Researcher: The target is a phage protein from Bartonella, possibly a single domain of it, and the binder is a 79-residue minibinder.

Target: MALKIHAKWYLQQAENTFTSLQAPRLHWALRNAINTTAKQVKRFAEKKVAEDASIPPKRVKKGVYINDKATAKFLEADIIGSASPLPLKIFKARETKRGVIYKIFDKREVMPHGFIRGGKFPERVNLKMGGHVFTRTSGDKFPIAKQDGTSIAYVMSKTKVSSSIEHHARERLTKNIQSQIARQEYMVNQKASHS

Starting design: SKEEEKRLDIEANEIVISNAEKEIARLKREIKALEQGGSSGLFFLSLGKMAKVILNERIIKENEKRIRELEEEIARLRS

Here is the predicted structure of the unmutated complex.
């Protein structure tokens, strides 16, 4: 009840001030603008995350979500990133005599004592463990710990990345709201002219 | 009388200006609240909240335009 009353008041203020559209057409315009913007922002965020953290684009695409689609009754869509850590192997990890070299955040790094295969470099053998990067948690041969790089959520939360995504979203949403309101006004005027 | 009609028109315009100024202040407070409510530790972008901010900013601009038009009308009525 309270959310329904709040939404009516909010859109009635817009109707009284800068558009003659009535419900439901104003709700349809906003629904369409939000959903169109969500798709555009998802694509933009995927590009920015892949560039910033050196994450393969295919992997980023799976980790940037549009949480909900907006409806005429609930005008919301959220853009979020997966908090799941990404395995270090996807950052072009390679074994060397100094450890595992990889590339993250456009910088090359070395993980000392990291390994992908068993034995000693260079006579190492496959461990059949998915090609992941490991370190030993003690001086013993076992146990070992799988190594992760970063998460998409972390990258999206960096000030530079988050600011860029928010700016793009604001720019696109402003234009899409204007465009969708104009489309609905055209439809109303076309019906008035026909009658 | 024509002088009384002008005086009443000016008073009516001043009331509309005052109401528009109150609405602008209310909308600015709502925008600030919406922007603060979106602050979290992990990235979360609410397009619904952003749409509300954009529409409220538009309503503020239209009210500011109306205030300017009414102030010009008051000046004309006093000349």
């Amino acid at each position: 009840m309270a959310l329904k009353i709040h939404a009516k008041w909010y859109l009635q203020q817009a109707e009284n001030t800068f558009t003659s559209l009535q419900a439901p057409r104003l709700h349809w315009a906003l629904r369409n603008a939000i959903n169109t913007t969500a798709k555009q922002v998802k694509r933009f965020a995927e590009k920015k995350v892949a560039e910033d953290a050196s994450i393969p684009p295919k992997r980023v695409k799976k980790g940037v979500y549009i949480n909900d689609k907006a409806t005429a009754k609930f005008l919301e869509a959220d853009i979020i990133g997966s908090a799941s850590p990404l395995p270090l192997k996807i950052f072009k990890a390679r074994e060397t005599k100094r450890g595992v070299i990889y590339k993250i955040f456009d910088k090359r790094e070395v993980m000392p004592h990291g390994f992908i295969r068993g034995g000693k470099f260079p006579e190492r053998v496959n461990l059949k463990m998915g090609g992941h990067v490991f370190t030993r948690t003690s001086g013993d041969k076992f146990p070992i710990a799988k190594q992760d790089g970063t998460s998409i959520a972390y990258v999206m939360s960096k000030t530079k990345v988050s600011s860029s995504i928010e700016h793009h979203a604001r720019e696109r949403l402003t234009k899409n709201i204007q465009s969708q309101i104009a489309r609905q006004e055209y439809m109303v005027n076309q019906k008035a002219s026909h009658s | 009388s024509k002088e009384e009609e002008k005086r009443l028109d000016i008073e009516a315009n001043e009331i509309v200006i005052s109401n528009a100024e109150k609405e602008i202040a209310r909308l600015k407070r709502e925008i600030k609240a919406l922007e603060q409510g979106g602050s979290s530790g992990l990235f979360f972008l609410s397009l619904g909240k952003m749409a509300k901010v954009i529409l409220n900013e538009r309503i503020i601009k239209e009210n500011e335009k109306r205030i300017r038009e009414l102030e010009e009308e008051i000046a004309r009525l006093r000349s």

How does it sit?

Modeller: Every structure and binding outcome here comes from computation, and none from measurement. The binder's short strand pairs with the target strand at Ile79, while its second helix lies across a largely hydrophobic surface that includes target Tyr10, Phe18, Leu30, Ile34 and Leu173. The starting design is our reference until a variant beats it.

Researcher: What about F43W+M50L? Binder Phe43 rests against target Ile79, Met156, Ser157, Ser162 and Ile165, and binder Met50 against Ala169, Arg170 and Leu173.

Modeller: This variant is superior by the score and becomes the reference. Trp43 reaches target Ala153, hydrogen-bonds to the Met156 backbone and pairs its own backbone with Gly81. Leu50 keeps methionine's partners. The larger ring, with its NH donor, may anchor the strand better, though the swaps share the credit and other contacts shift too.

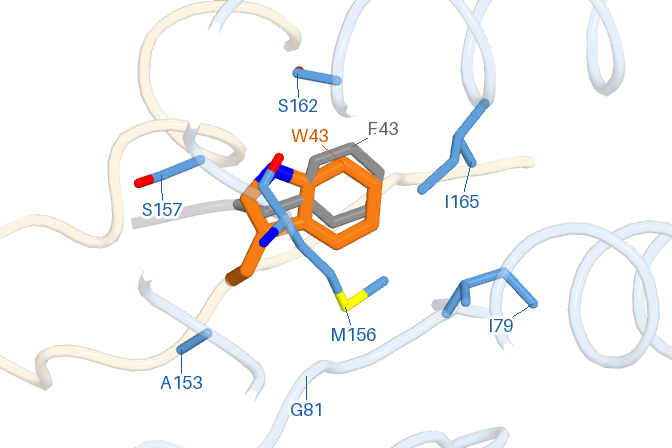
F43W amid target Ile79, Gly81, Ala153, Met156, Ser157 and Ile165, with the old side chain gray, the new one orange and target residues blue. In every panel, a dashed line is a polar contact in that particular model; only those that persist from model to model count as bonds in the text.

Researcher: And N19L+I54V? Asn19, in the binder's first helix, touches target Trp9. Ile54, in the second, meets target Leu173 and Thr174.

Modeller: By the score it is far inferior. Leu19 contacts target Leu11 instead of Trp9, and Val54 trades Leu173 for Ile177. Valine is one carbon shorter and may fill that hydrophobic patch less well, but either swap could be responsible.

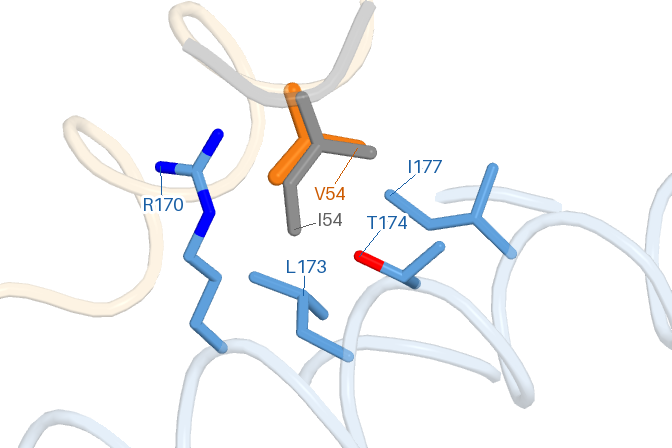
I54V beside target Arg170, Leu173, Thr174 and Ile177.

Researcher: How does R26F+K49A fare? Binder Arg26 has no stable partner in the reference, and Lys49 only grazes target Glu76.

Modeller: It comes out about level, so the reference stays. Phe26 finds no lasting contact either, and Ala49 still just brushes Glu76. Both positions seem peripheral.

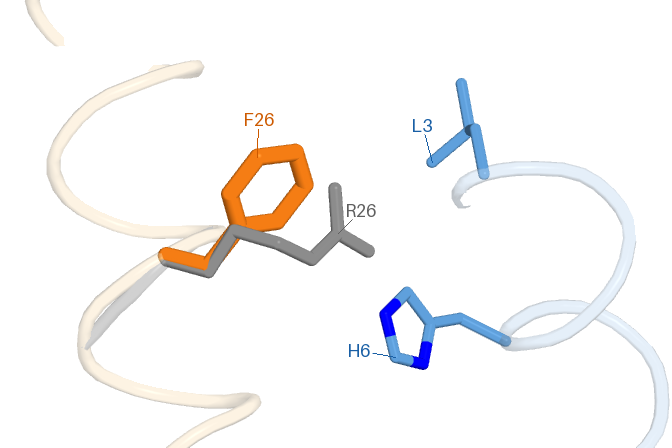
R26F with target Leu3 and His6.

Researcher: Take F44R+K52A. On the binder strand, Phe44 lies over target Asp78 and Ile80, while Lys52 in the second helix leans on target Tyr10.

Modeller: That pair is inferior by the score. Arg44 keeps both partners and adds a salt bridge to Asp78, and Ala52 still touches Tyr10. Binder Glu35 loses a hydrogen bond to target Ser162 that arose with F43W+M50L. Alanine may cover the tyrosine less well than lysine's long chain, but this variant cannot separate the swaps.

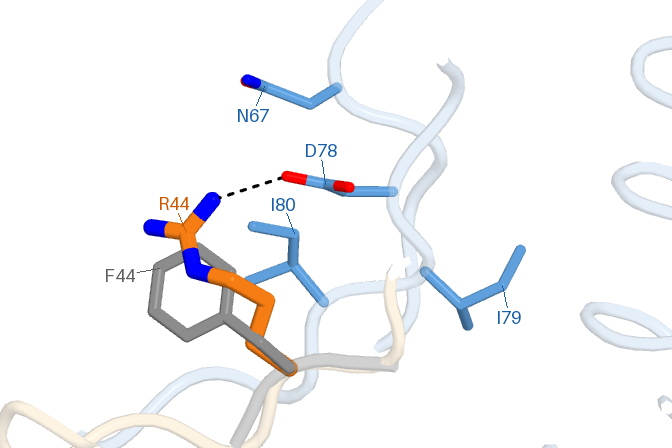
F44R near target Asn67, Asp78, Ile79 and Ile80.

Researcher: What happens with E35D+R58E? Besides bonding to target Ser162, binder Glu35 sits near the like-charged Glu166. Binder Arg58 lies against target Phe18.

Modeller: The score marks it as inferior. The shorter Asp35 has no consistent contact, although binder Trp43 picks up a bond to Ser162. Glu58 remains against Phe18, but an acid probably suits an aromatic face less than arginine does. Either change could account for the drop.

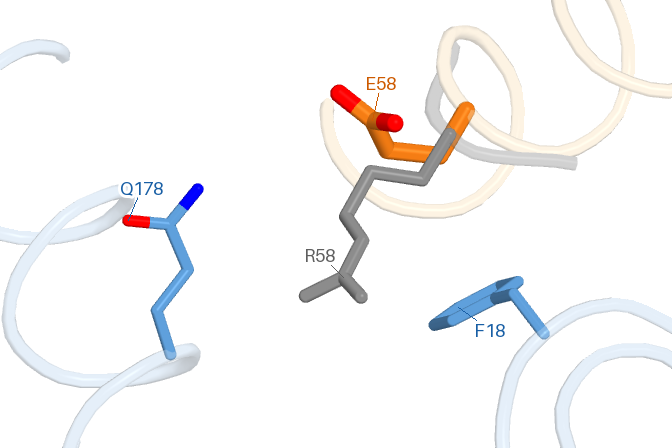
R58E with target Phe18 and Gln178.

Researcher: Consider L47E+R58L. Leu47 begins the binder's second helix, nestling against target Thr37, Ala38 and Ile79, with backbone bonds to Glu76 and Ala77. Arg58 again starts on Phe18.

Modeller: It is far inferior by the score, and the binder cannot be placed reliably, so there are no new contacts to read. Forcing a charge into Leu47's mostly nonpolar site is the likelier cause, though R58L may contribute.

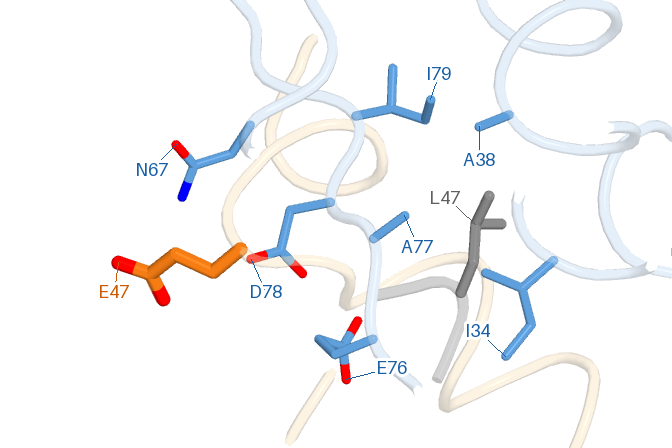
L47E, with the variant overlaid on the reference pose, near target Ile34, Ala38, Glu76, Ala77 and Ile79.

Researcher: What of W43F+L55H? Binder Trp43 occupies the site around target Ala153, Met156, Ser157 and Ile165. Binder Leu55 sits among target Tyr10, Phe18 and Leu30.

Modeller: The score puts this far below the reference, an inferior variant with no dependable binding position. Phenylalanine lacks tryptophan's ring NH, but the starting design docks with Phe43. That casts suspicion on polar histidine entering a hydrophobic cluster, without isolating it.

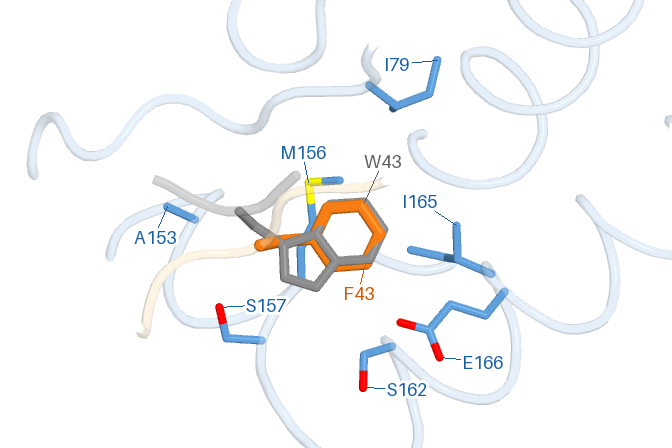
W43F among target Ile79, Ala153, Met156, Ser157, Ser162, Ile165 and Glu166.

Researcher: And F44R+L45F? Phe44 covers target Asp78 and Ile80, while binder Leu45 contributes only backbone pairing with target Ile79.

Modeller: Here the variant is superior by the score and takes over as the reference. Arg44 forms its salt bridge to Asp78. Phe45 keeps the backbone pairing and extends its ring to target Glu166 and Ala169, so the strand now grips a neighbouring helix there too. Binder Ile59 also gains target Tyr10. Since F44R appears in an inferior variant as well, its companion swap evidently matters, and its own contribution is uncertain.

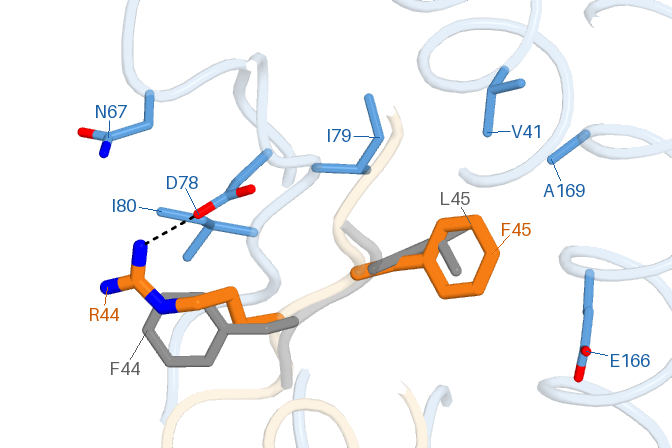
L45F and F44R with target Val41, Asp78, Ile79, Ile80, Glu166 and Ala169.

Researcher: How about L42V+G48R? Leu42, in the loop before the binder strand, touches target Ile80 and Ser82. Binder Gly48 makes a backbone hydrogen bond to target Glu76.

Modeller: That one ranks as far inferior by the score. Val42 retains only Ile80, and Arg48 presses against Glu76 without the backbone bond. In the binder's first helix, Val16 and Asn19 lose their hold on target Trp9. A bulky side chain replacing glycine may shift the binder, and the shorter valine may add to the cost.

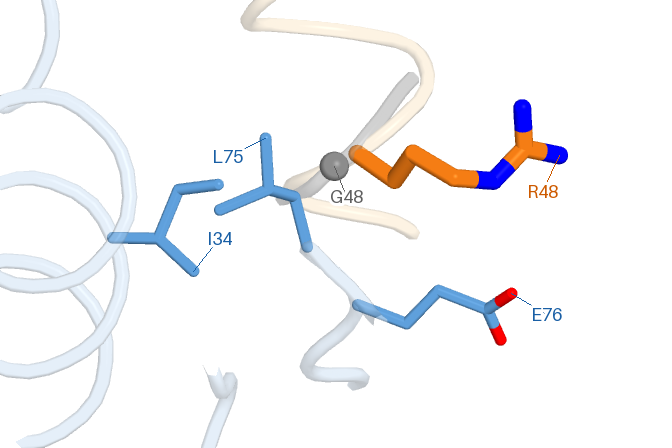
G48R next to target Ile34, Leu75 and Glu76.

Researcher: Suppose it is L8V+G48R. Leu8, in the binder's first helix, has no regular target partner, and Gly48 has that bond to Glu76.

Modeller: It is inferior by the score, though less severely. Val8 stays clear of the target. Arg48 touches target Leu75 and forms a salt bridge with Glu76, yet the backbone bond and the same Trp9 contacts disappear. Both variants suggest that glycine's close approach is worth more here than an opposite charge.

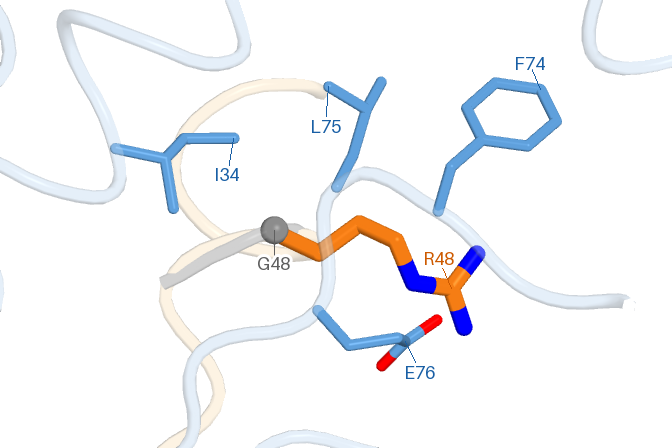
G48R alongside target Ile34, Phe74, Leu75 and Glu76.

Researcher: What does D9Q+E62K do? Binder Asp9 makes no persistent target contact, and binder Glu62 rests on target Thr17.

Modeller: The result is far inferior by the score. Gln9 gains no partner, Lys62 hardly reaches Thr17, and binder Val16 and Asn19 again lose target Trp9. Both swaps remove negative charge, which might disturb the binder's own helices, but the contacts do not explain so large a fall.

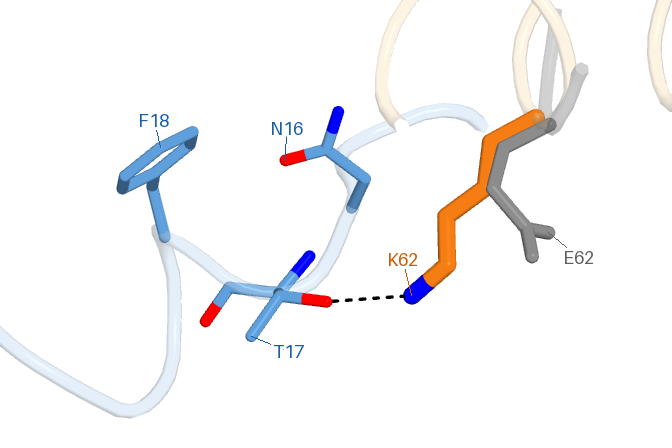
E62K by target Asn16, Thr17 and Phe18.

Researcher: Then K52M+I59L? Binder Lys52 lies on target Tyr10, and binder Ile59 on Tyr10, Gln13 and Phe18.

Modeller: The score is essentially unchanged, and the reference stands. Met52 skims target Tyr10 and Leu30, Leu59 moves to Thr17, and binder Ala51 gains Leu173. These similarly sized side chains seem to be accommodated. Binder Val16 and Ala20 lose target Trp9 here, so losing first-helix contacts need not be costly in itself.

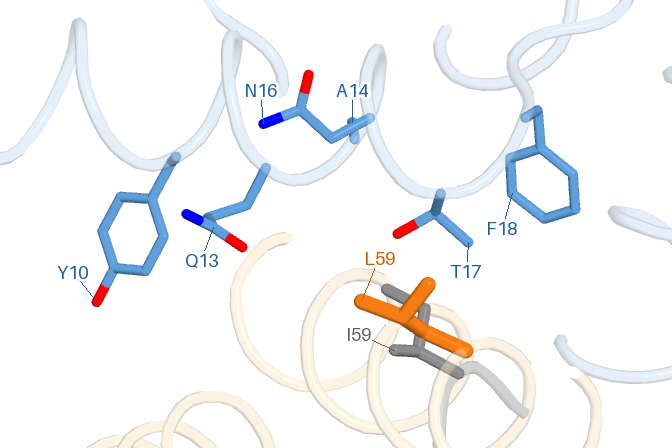
I59L among target Tyr10, Gln13, Ala14, Thr17 and Phe18.

Researcher: And L50I+K52R? Binder Leu50 fits against target Ala169, Arg170 and Leu173, with Lys52 on Tyr10.

Modeller: Judged by the score, it is far inferior. Arg52 keeps Tyr10, but Ile50 holds only Leu173, and the first helix again loses contacts. Isoleucine branches next to the backbone, so it may fail to reach where leucine and methionine both do. K52R cannot be ruled out, however.

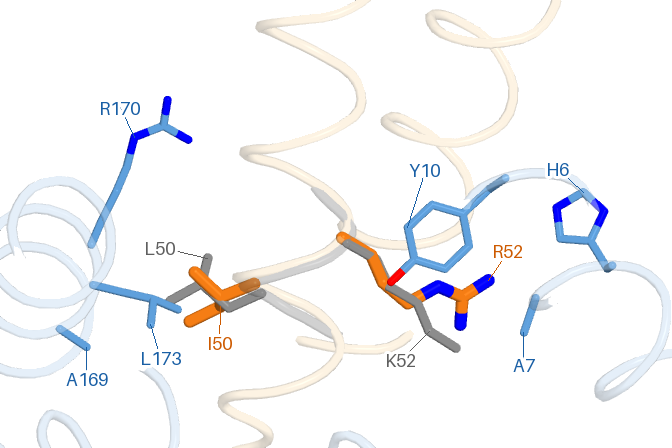
L50I and K52R with target His6, Ala7, Tyr10, Ala169, Arg170 and Leu173.

Researcher: What about W43F+L55E? Trp43 touches target Ile79, Ala153, Met156, Ser157 and Ile165, and Leu55 remains among Tyr10, Phe18 and Leu30.

Modeller: This proves far inferior by the score, and no trustworthy complex emerges. Burying glutamate among those nonpolar side chains should be costly. As with histidine, though, the swap at binder position 55 comes together with the loss of tryptophan.

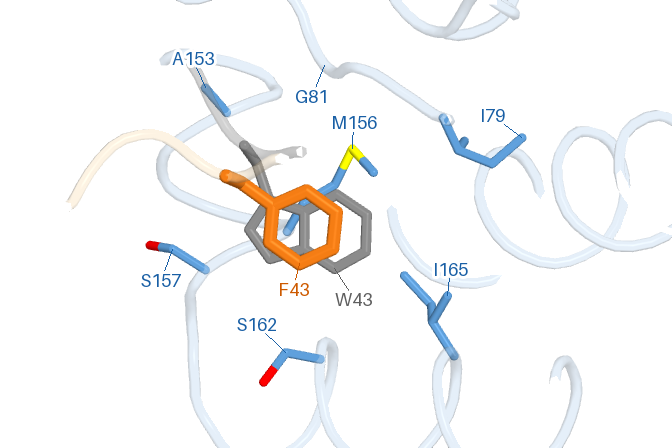
W43F surrounded by target Ile79, Gly81, Ala153, Met156, Ser157 and Ile165.

Researcher: How does L42S+W43F compare? Binder Leu42 covers target Ile80 and Ser82, and Trp43 has those same partners plus its hydrogen bond to the Met156 backbone.

Modeller: It docks, but is far inferior by the score. Ser42 only brushes target Ile80 and nearby residues. Phe43 keeps the Gly81 pairing but loses Ile79, Ile165 and the Met156 bond. Shrinking both side chains probably loosens this end of the strand. Leu55 is intact here, which hints that replacing it helps undo docking in the other W43F variants.

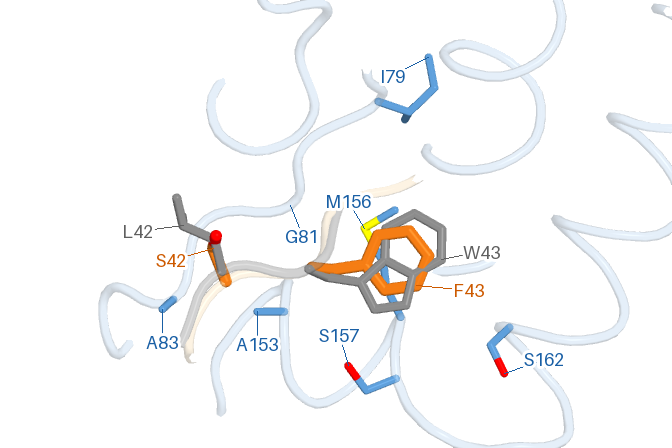
W43F and L42S near target Ile79, Gly81, Ala83, Ala153, Met156 and Ser157.

Researcher: Which design is best overall?

Modeller: The one carrying F43W+F44R+L45F+M50L. It is far superior to the start by the score, with a confidently predicted interface.

Final design: SKEEEKRLDIEANEIVISNAEKEIARLKREIKALEQGGSSGLWRFSLGKLAKVILNERIIKENEKRIRELEEEIARLRS

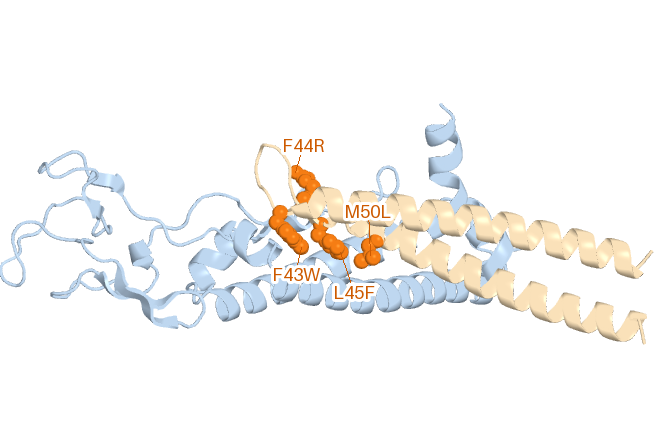
The whole final complex, with the target pale blue, the binder pale orange and side chains that differ from the start as orange spheres.

Researcher: So what does this target want from a binder?

Modeller: The predictions favor a strand paired with target Ile79 and Gly81 and furnished with large side chains. On the binder, that means leucine at 42, tryptophan at 43 bonding to the target's Met156 backbone, arginine at 44 facing Asp78, and phenylalanine at 45 reaching Glu166 and Ala169.

In the binder's second helix, they favor leucine at 47, 50 and 55 and isoleucine at 54 to cover hydrophobic patches, with glycine at 48 beside target Glu76. The better designs also keep Arg58 against target Phe18, Glu62 on Thr17, and a long side chain at 52 near Tyr10. Binder positions 26 and 49 look tolerant.

The predictions disfavor a charge at binder position 47, polar residues at 55, bulk at 48, smaller side chains at 42, 43 or 54, and isoleucine at 50. Because the swaps all come in pairs, each single-position preference remains an inference.